# Substitutions in a nanobody against a bacterial isomerase

The target is bacterial (4S)-4-hydroxy-5-phosphonooxypentane-2,3-dione isomerase.

Target sequence: MIAKWIKVRIKPEQRQRFLDAIGVDALGSERDEPGCARFNVLQDVEDENIYYFYEVYADEDAVAAHRAAPHYAVWRAVSDTLDGPVERIECRSVFPADPAYWISG

Starting nanobody sequence: EVQLVESGGGLVQPGRSLTLSCAASGFTFSRSSAGWYRQAPGKQRELVAAIADELTFYADSVKGRFTISRDNAKNSIYLQMNSLRPEDTALYYCARTAVTRDRVAKTYWGQGTQVTVSS

Predicted starting complex, target first:
Amino acid sequence: MIAKWIKVRIKPEQRQRFLDAIGVDALGSERDEPGCARFNVLQDVEDENIYYFYEVYADEDAVAAHRAAPHYAVWRAVSDTLDGPVERIECRSVFPADPAYWISG
Amino acid sequence: EVQLVESGGGLVQPGRSLTLSCAASGFTFSRSSAGWYRQAPGKQRELVAAIADELTFYADSVKGRFTISRDNAKNSIYLQMNSLRPEDTALYYCARTAVTRDRVAKTYWGQGTQVTVSS
């Protein structure tokens, strides 16, 4: 399992455009990508302009399939809603260790 | 085996409408993720509209003028283009995601259909 933590800061006046786009990406990932085990979009409780994505993929081929999909392209099309760089942390799953946990969600 | 075929492009005057269609064969695309893209000469390909189940997205340049839709019975997606402008001139492509029999998500592309809006 490949886990990714993404942190972004948005321009407040662009919030709805950002939410519309990441909503399409997240929904398409969960519905159309068997290799995408998680796609959670979280808002920071202390700074409403900060969002976190928690994404989990089965393997590198699953990540490649995600990046080829039309719903991912939606997210890429709104990079101008961001106020600063996208911060990315790549992880491996340690717990839960059972692959069946991730598939059933 | 899997083919996507775009149609409905052509030469039109500014302010007119066109409907593009993307018909699939060799696979039944009942899954939700699909998109329309365009590429003008000398420019990079850009996303125009996308649909994922009940959610839609539009590029700012076409919002309010273009509408994406899906007809699962005809195994097709559509792009209704109203109030066309010369800057909409481009080769338009569809892309659709399918889950293969190996349970892998794969994105398929059409060959494109030309839209020319003459001034």

All structures and outcomes here are computed predictions, not laboratory measurements.

## E54->D and F57->I

In the binder's CDR2, E54 has no stable target contact, while F57 rests on target A21, V74 and V78. The variant scores far below the starting sequence, which remains the parent. No reliable complex is predicted. Losing the aromatic ring from a hydrophobic patch is a plausible cause, but the two substitutions cannot be separated.

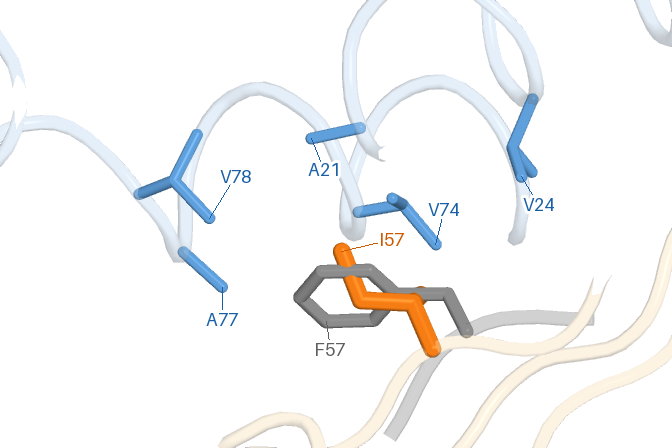
F57->I near target A21, V74 and V78, with the old side chain gray, the new one orange and target residues blue. Throughout, dashed lines are the polar contacts of just the one model drawn; only those that persist from model to model count as bonds in the text.

## F57->Y and T107->Y

Binder F57 covers the same patch, and T107 in CDR3 lies against target A68, hydrogen bonding to its backbone. The pair is strongly disfavored by the calculation, which cannot place the binder with confidence. A hydroxyl in the nonpolar patch or excess bulk at 107 could be responsible.

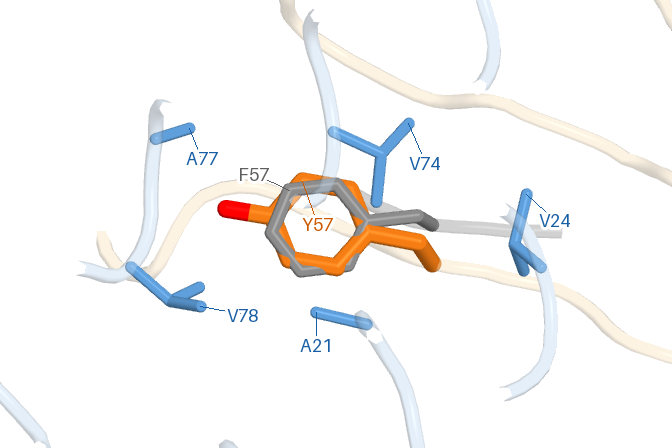
F57->Y beside target A21, V74 and V78.

## V104->R

Binder V104, in CDR3, makes no persistent contact with the target. The substitution is predicted to be beneficial and enters the parent sequence. R104 forms a salt bridge with target D59, suggesting that a polar side chain suits this acidic neighborhood better than valine.

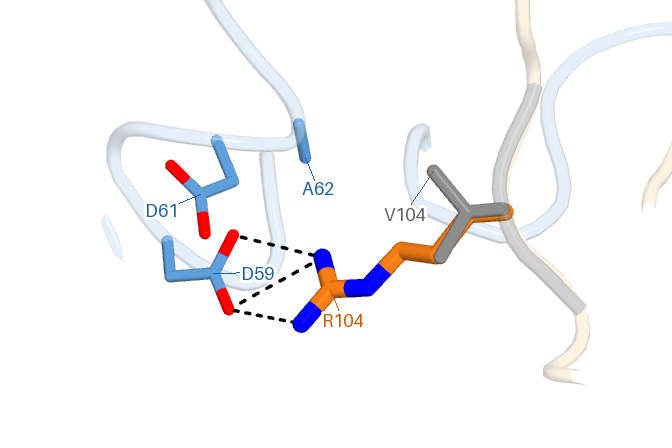
V104->R with target D59, D61 and A62.

## R31->Y

The binder's R31, in CDR1, sits near a like charge, the target's own R31. The substitution is predicted to be neutral and is not kept. Tyrosine only grazes target R31 and D32, and binder D53 loses its packing against target R31, which may offset any relief of repulsion.

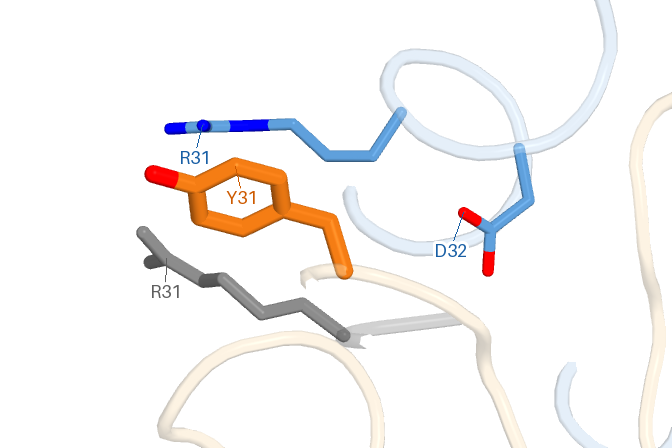
Binder R31->Y facing target R31 and D32.

## G35->Y and R104->M

Binder G35 in CDR1 scarcely reaches target P70, while R104 pairs with target D59. The variant scores far below the parent sequence.

Y35 contacts target P70, H71 and V74 and hydrogen bonds to the H71 backbone, and CDR2 gains some packing. However, M104 cannot form the salt bridge, binder S33 loses target H71, and binder Y37 loses target A73. The new ring may displace useful interactions, although either substitution could contribute.

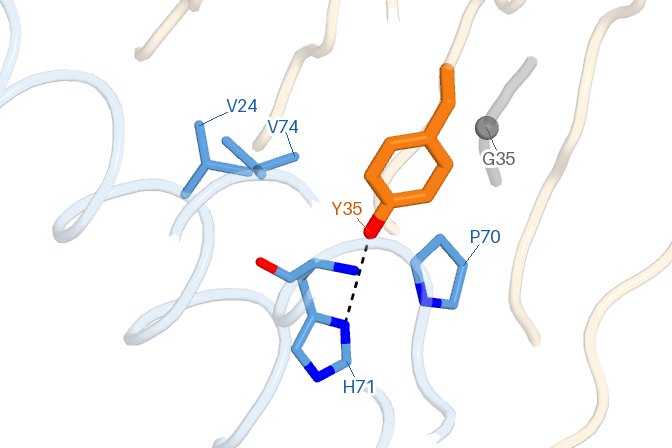
G35->Y among target P70, H71 and V74.

## A34->S and T97->L

Binder A34 (CDR1) lightly touches target P70, and T97 (CDR3) has only marginal contact with target D32, A69 and P70. Together the substitutions are expected to enhance affinity, and both are carried forward.

L97 packs against target D32 and A69, while S34 remains at the fringe of P70. Binder S32 gains contact with target D32, and binder D53 loses target L27. Better filling by leucine is a reasonable explanation, but neither substitution is tested alone.

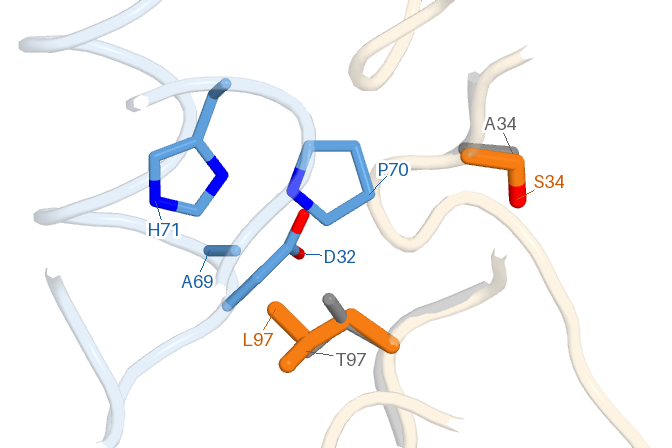
T97->L and A34->S with target D32, A69 and P70.

## S34->F and D53->I

Binder S34 brushes target P70, and D53 in CDR2 lies against target R31 in a salt bridge. The combination is predicted to be highly deleterious. No dependable binding mode emerges, perhaps because phenylalanine is too large for position 34, because isoleucine offers the charged surface no polar group, or both.

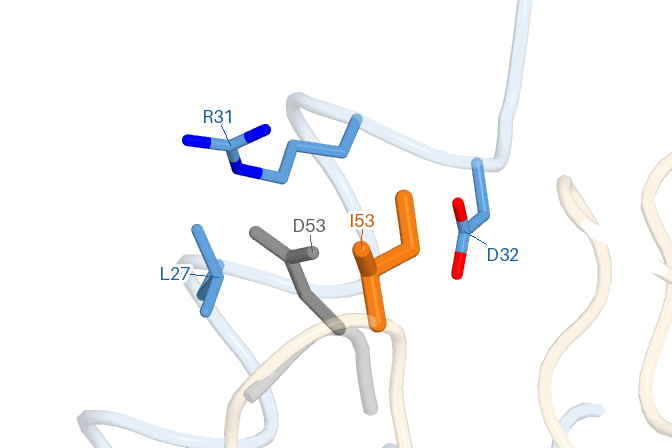
D53->I, overlaid on the parent's pose, near target L27, R31 and D32.

## D53->Y

Binder D53, the salt-bridge partner of target R31, is now replaced alone. The variant scores about level with the parent sequence, which is retained. Y53 spreads over target L27, R31 and D32 and hydrogen bonds to D32. These gains appear to balance the loss of the salt bridge, of binder S33's backbone bond to target D32, and of binder D60's packing against target R17.

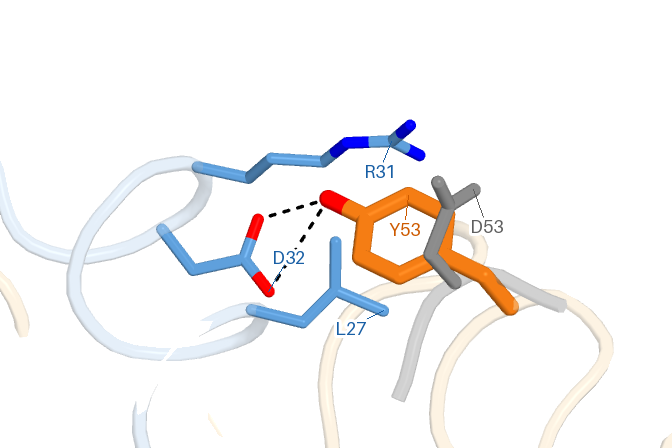
D53->Y with target L27, R31 and D32.

## L97->W

Binder L97 sits against target D32 and A69. Tryptophan is strongly disfavored by the calculation. With no convincing complex to inspect, the likeliest inference is that a space that accepts leucine cannot hold a rigid indole ring.

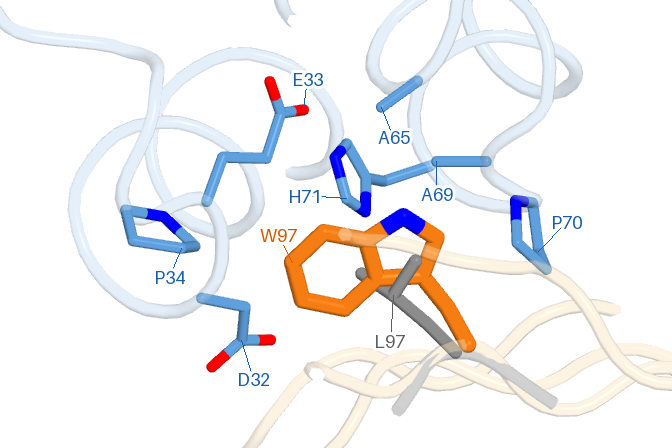
L97->W near target D32, A69, P70 and H71.

## A95->M and T107->V

In CDR3, A95 just reaches target P70, and T107 contacts target A68 and bonds to its backbone. The pair is expected to reduce affinity sharply.

M95 packs against P70, and V107 stays on A68 without the hydrogen bond. Binder S32, D60 and A105 lose their packing against target D32, R17 and E33, respectively. Such scattered losses suggest a shift of the whole binder, possibly to accommodate methionine.

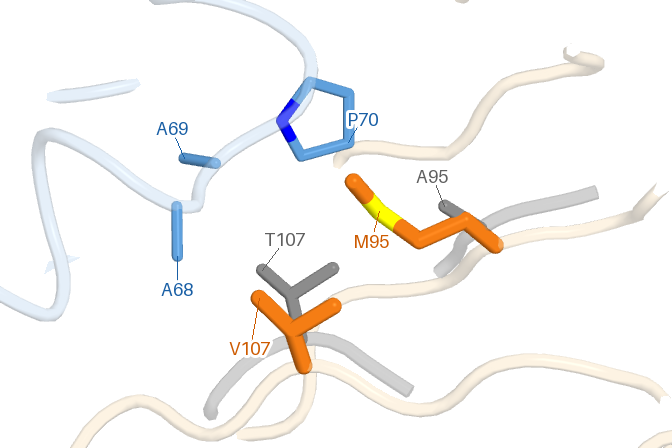
T107->V and A95->M alongside target A68, A69 and P70.

## L55->Y and V99->Y

Binder L55 (CDR2) covers target V24 and L27, and V99 (CDR3) meets target P34. The variant scores below the parent sequence. Both tyrosines preserve these contacts, and Y99 adds packing and a hydrogen bond to the backbone of target D32. The R31 residues of the two chains come into contact, while binder D60 loses its packing against target R17. These changes do not clearly explain the decline.

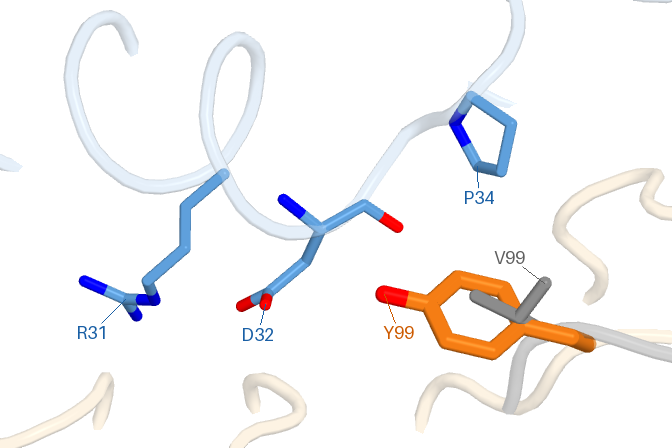
V99->Y with target R31, D32 and P34.

## S32->Y

Binder S32, in CDR1, rests against target D32. The substitution is predicted to be severely deleterious. Tyrosine touches the same residue and gains no other partner. The contacts leave the result unexplained, though the ring may be too bulky here.

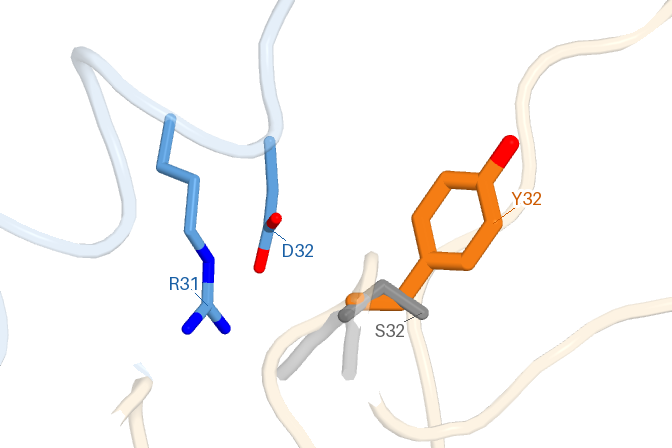
Binder S32->Y next to target R31 and D32.

## A52->V

Binder A52, in CDR2, makes only glancing contact with target V24 and L27. Valine is favored by the calculation and joins the parent sequence. V52 packs against both residues, so its added methyl groups probably fill a hydrophobic gap. Binder S33 also gains a hydrogen bond to the backbone of target H71, while binder S32 loosens from target D32.

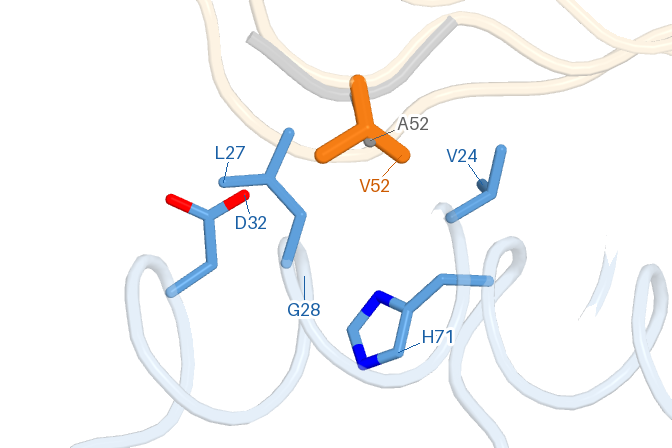
A52->V with target V24, L27 and H71.

## D102->G and R103->G

In CDR3, D102 has no consistent partner, and R103 skims target P34 and G105. The variant is predicted to be neutral and is not adopted. G103 still grazes P34, and binder L97 picks up packing against target A69. Neither removed side chain seems to contribute much.

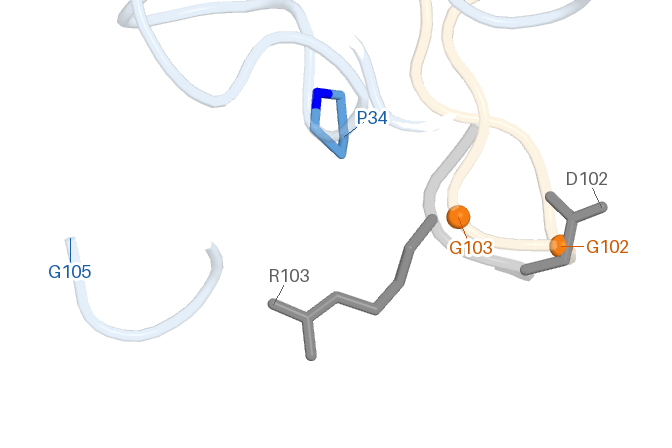
R103->G and D102->G near target P34 and G105.

## S32->T and L55->I

Binder S32 now only brushes target R31 and D32, while L55 lies on target V24 and L27. Expected affinity is essentially unchanged, and the parent sequence stands. T32 packs against target D32 and binder R103 against target P34, but I55 keeps only L27. Small gains and losses may cancel.

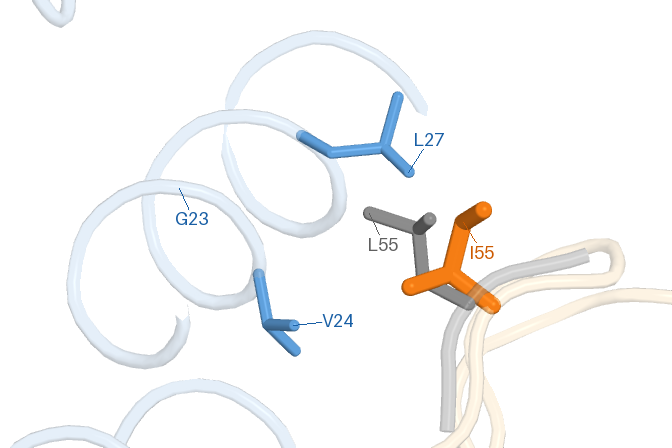
L55->I beside target G23, V24 and L27.

## R104->N

In the current parent sequence, binder R104 forms salt bridges with target D59 and D61. The variant scores about the same, and arginine stays. N104 loses both bridges and merely grazes target P34. Binder F57 gains target A21, while binder A105 loses target E33. The bridges thus appear dispensable, and the earlier gain may owe more to polarity than to charge.

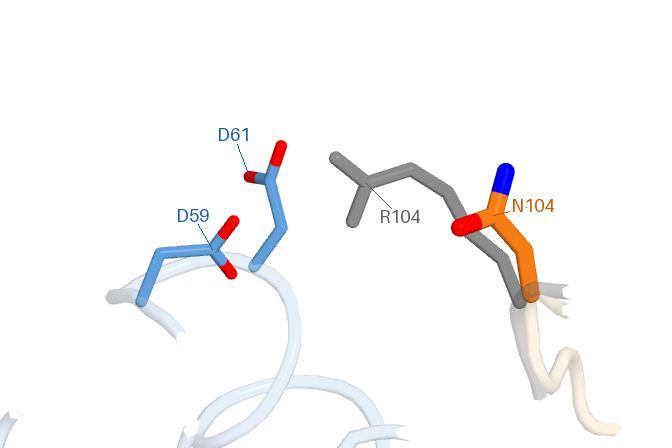
R104->N with target D59 and D61.

## S34->L

Binder S34 has only slight contact with target P70. The variant scores far below the parent sequence and yields no well-defined complex. Since alanine and serine are accepted and both variants with larger residues fare badly, bulk here probably distorts the support for CDR1.

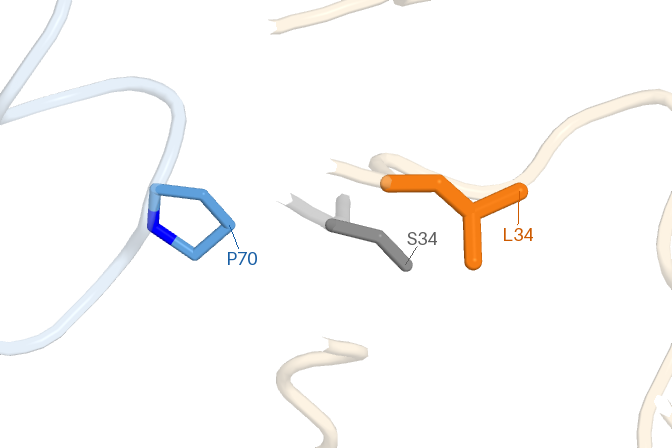
S34->L near target P70.

## T107->V

Binder T107, which touches target A68 and bonds to its backbone, is this time changed alone. The substitution is predicted to be neutral and is not retained. The similarly sized valine keeps the packing, so the hydrogen bond seems unnecessary. This points to A95->M as the likely liability in the earlier pair, although the parent sequence has since changed.

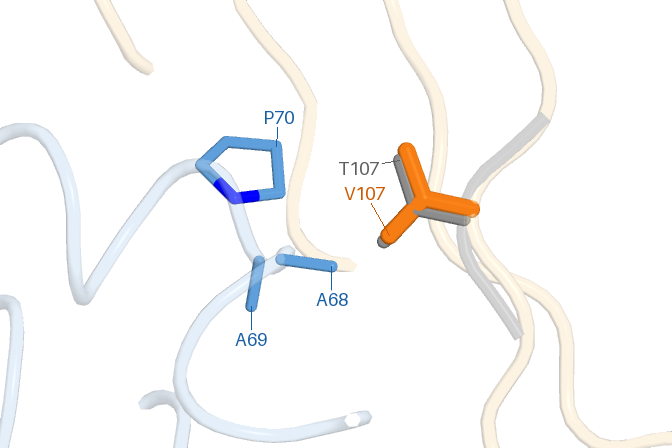
T107->V with target A68, A69 and P70.

## T107->W

The same binder threonine, seated against target A68, becomes tryptophan. The substitution is expected to reduce affinity greatly. The binder has no trustworthy placement, as in the variant containing T107->Y, which suggests too little room for an aromatic ring.

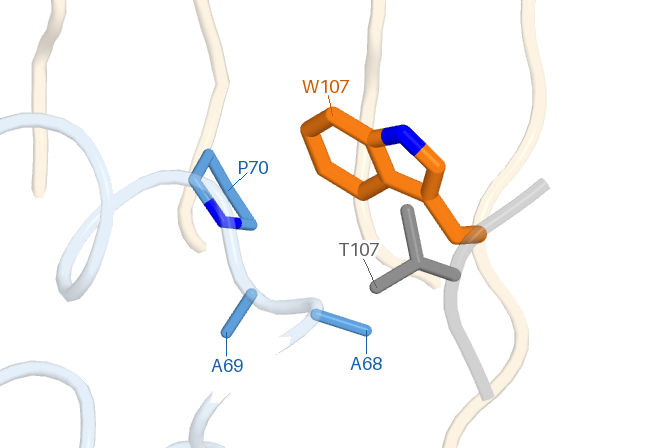
T107->W with target A68, A69 and P70.

## The resulting design and the target's preferences

The best design carries A34->S, A52->V, T97->L and V104->R. It scores far above the starting sequence, and its interface is predicted with confidence.

Final sequence: EVQLVESGGGLVQPGRSLTLSCAASGFTFSRSSSGWYRQAPGKQRELVAAIVDELTFYADSVKGRFTISRDNAKNSIYLQMNSLRPEDTALYYCARLAVTRDRRAKTYWGQGTQVTVSS

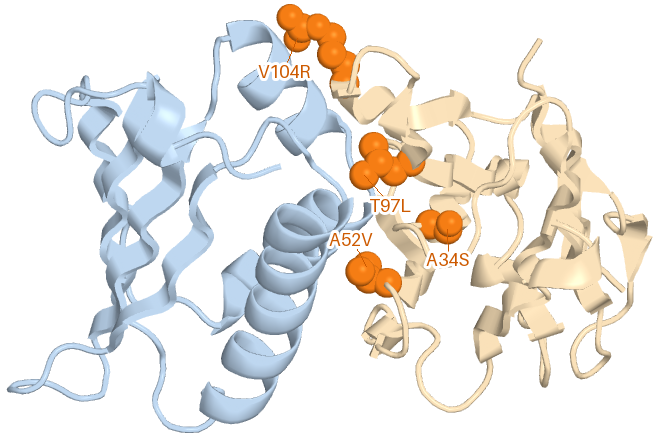
The final complex, with the target pale blue, the binder pale orange and side chains that differ from the start as orange spheres.

The predictions favor a binder that covers the target's helices with closely fitting hydrophobic side chains. Binder V52 and L55 meet target V24 and L27, and F57 meets target V74, A77 and V78. Framework Y37 and L47 share target A73. Among the polar contacts, binder S33 hydrogen bonds to target D32 and H71, while binder D53 and D60 pair with target R31 and R17, although tyrosine can replace D53.

Against the target surface around D32 and A68, the calculation favors moderate size: leucine at binder position 97, introduced together with S34, and threonine or valine at 107. Position 104 does comparably well with arginine or asparagine, and the side chains at 102 and 103 appear expendable.

The main thing to avoid is excess bulk. The predictions disfavor tyrosine at binder position 32, leucine at 34, and tryptophan at 97 or 107. Paired substitutions argue less directly for keeping G35 and A95 small, retaining F57, and avoiding tyrosines at both 55 and 99. On this target, modest enlargements that fill gaps are favored over large rings, even rings that add contacts.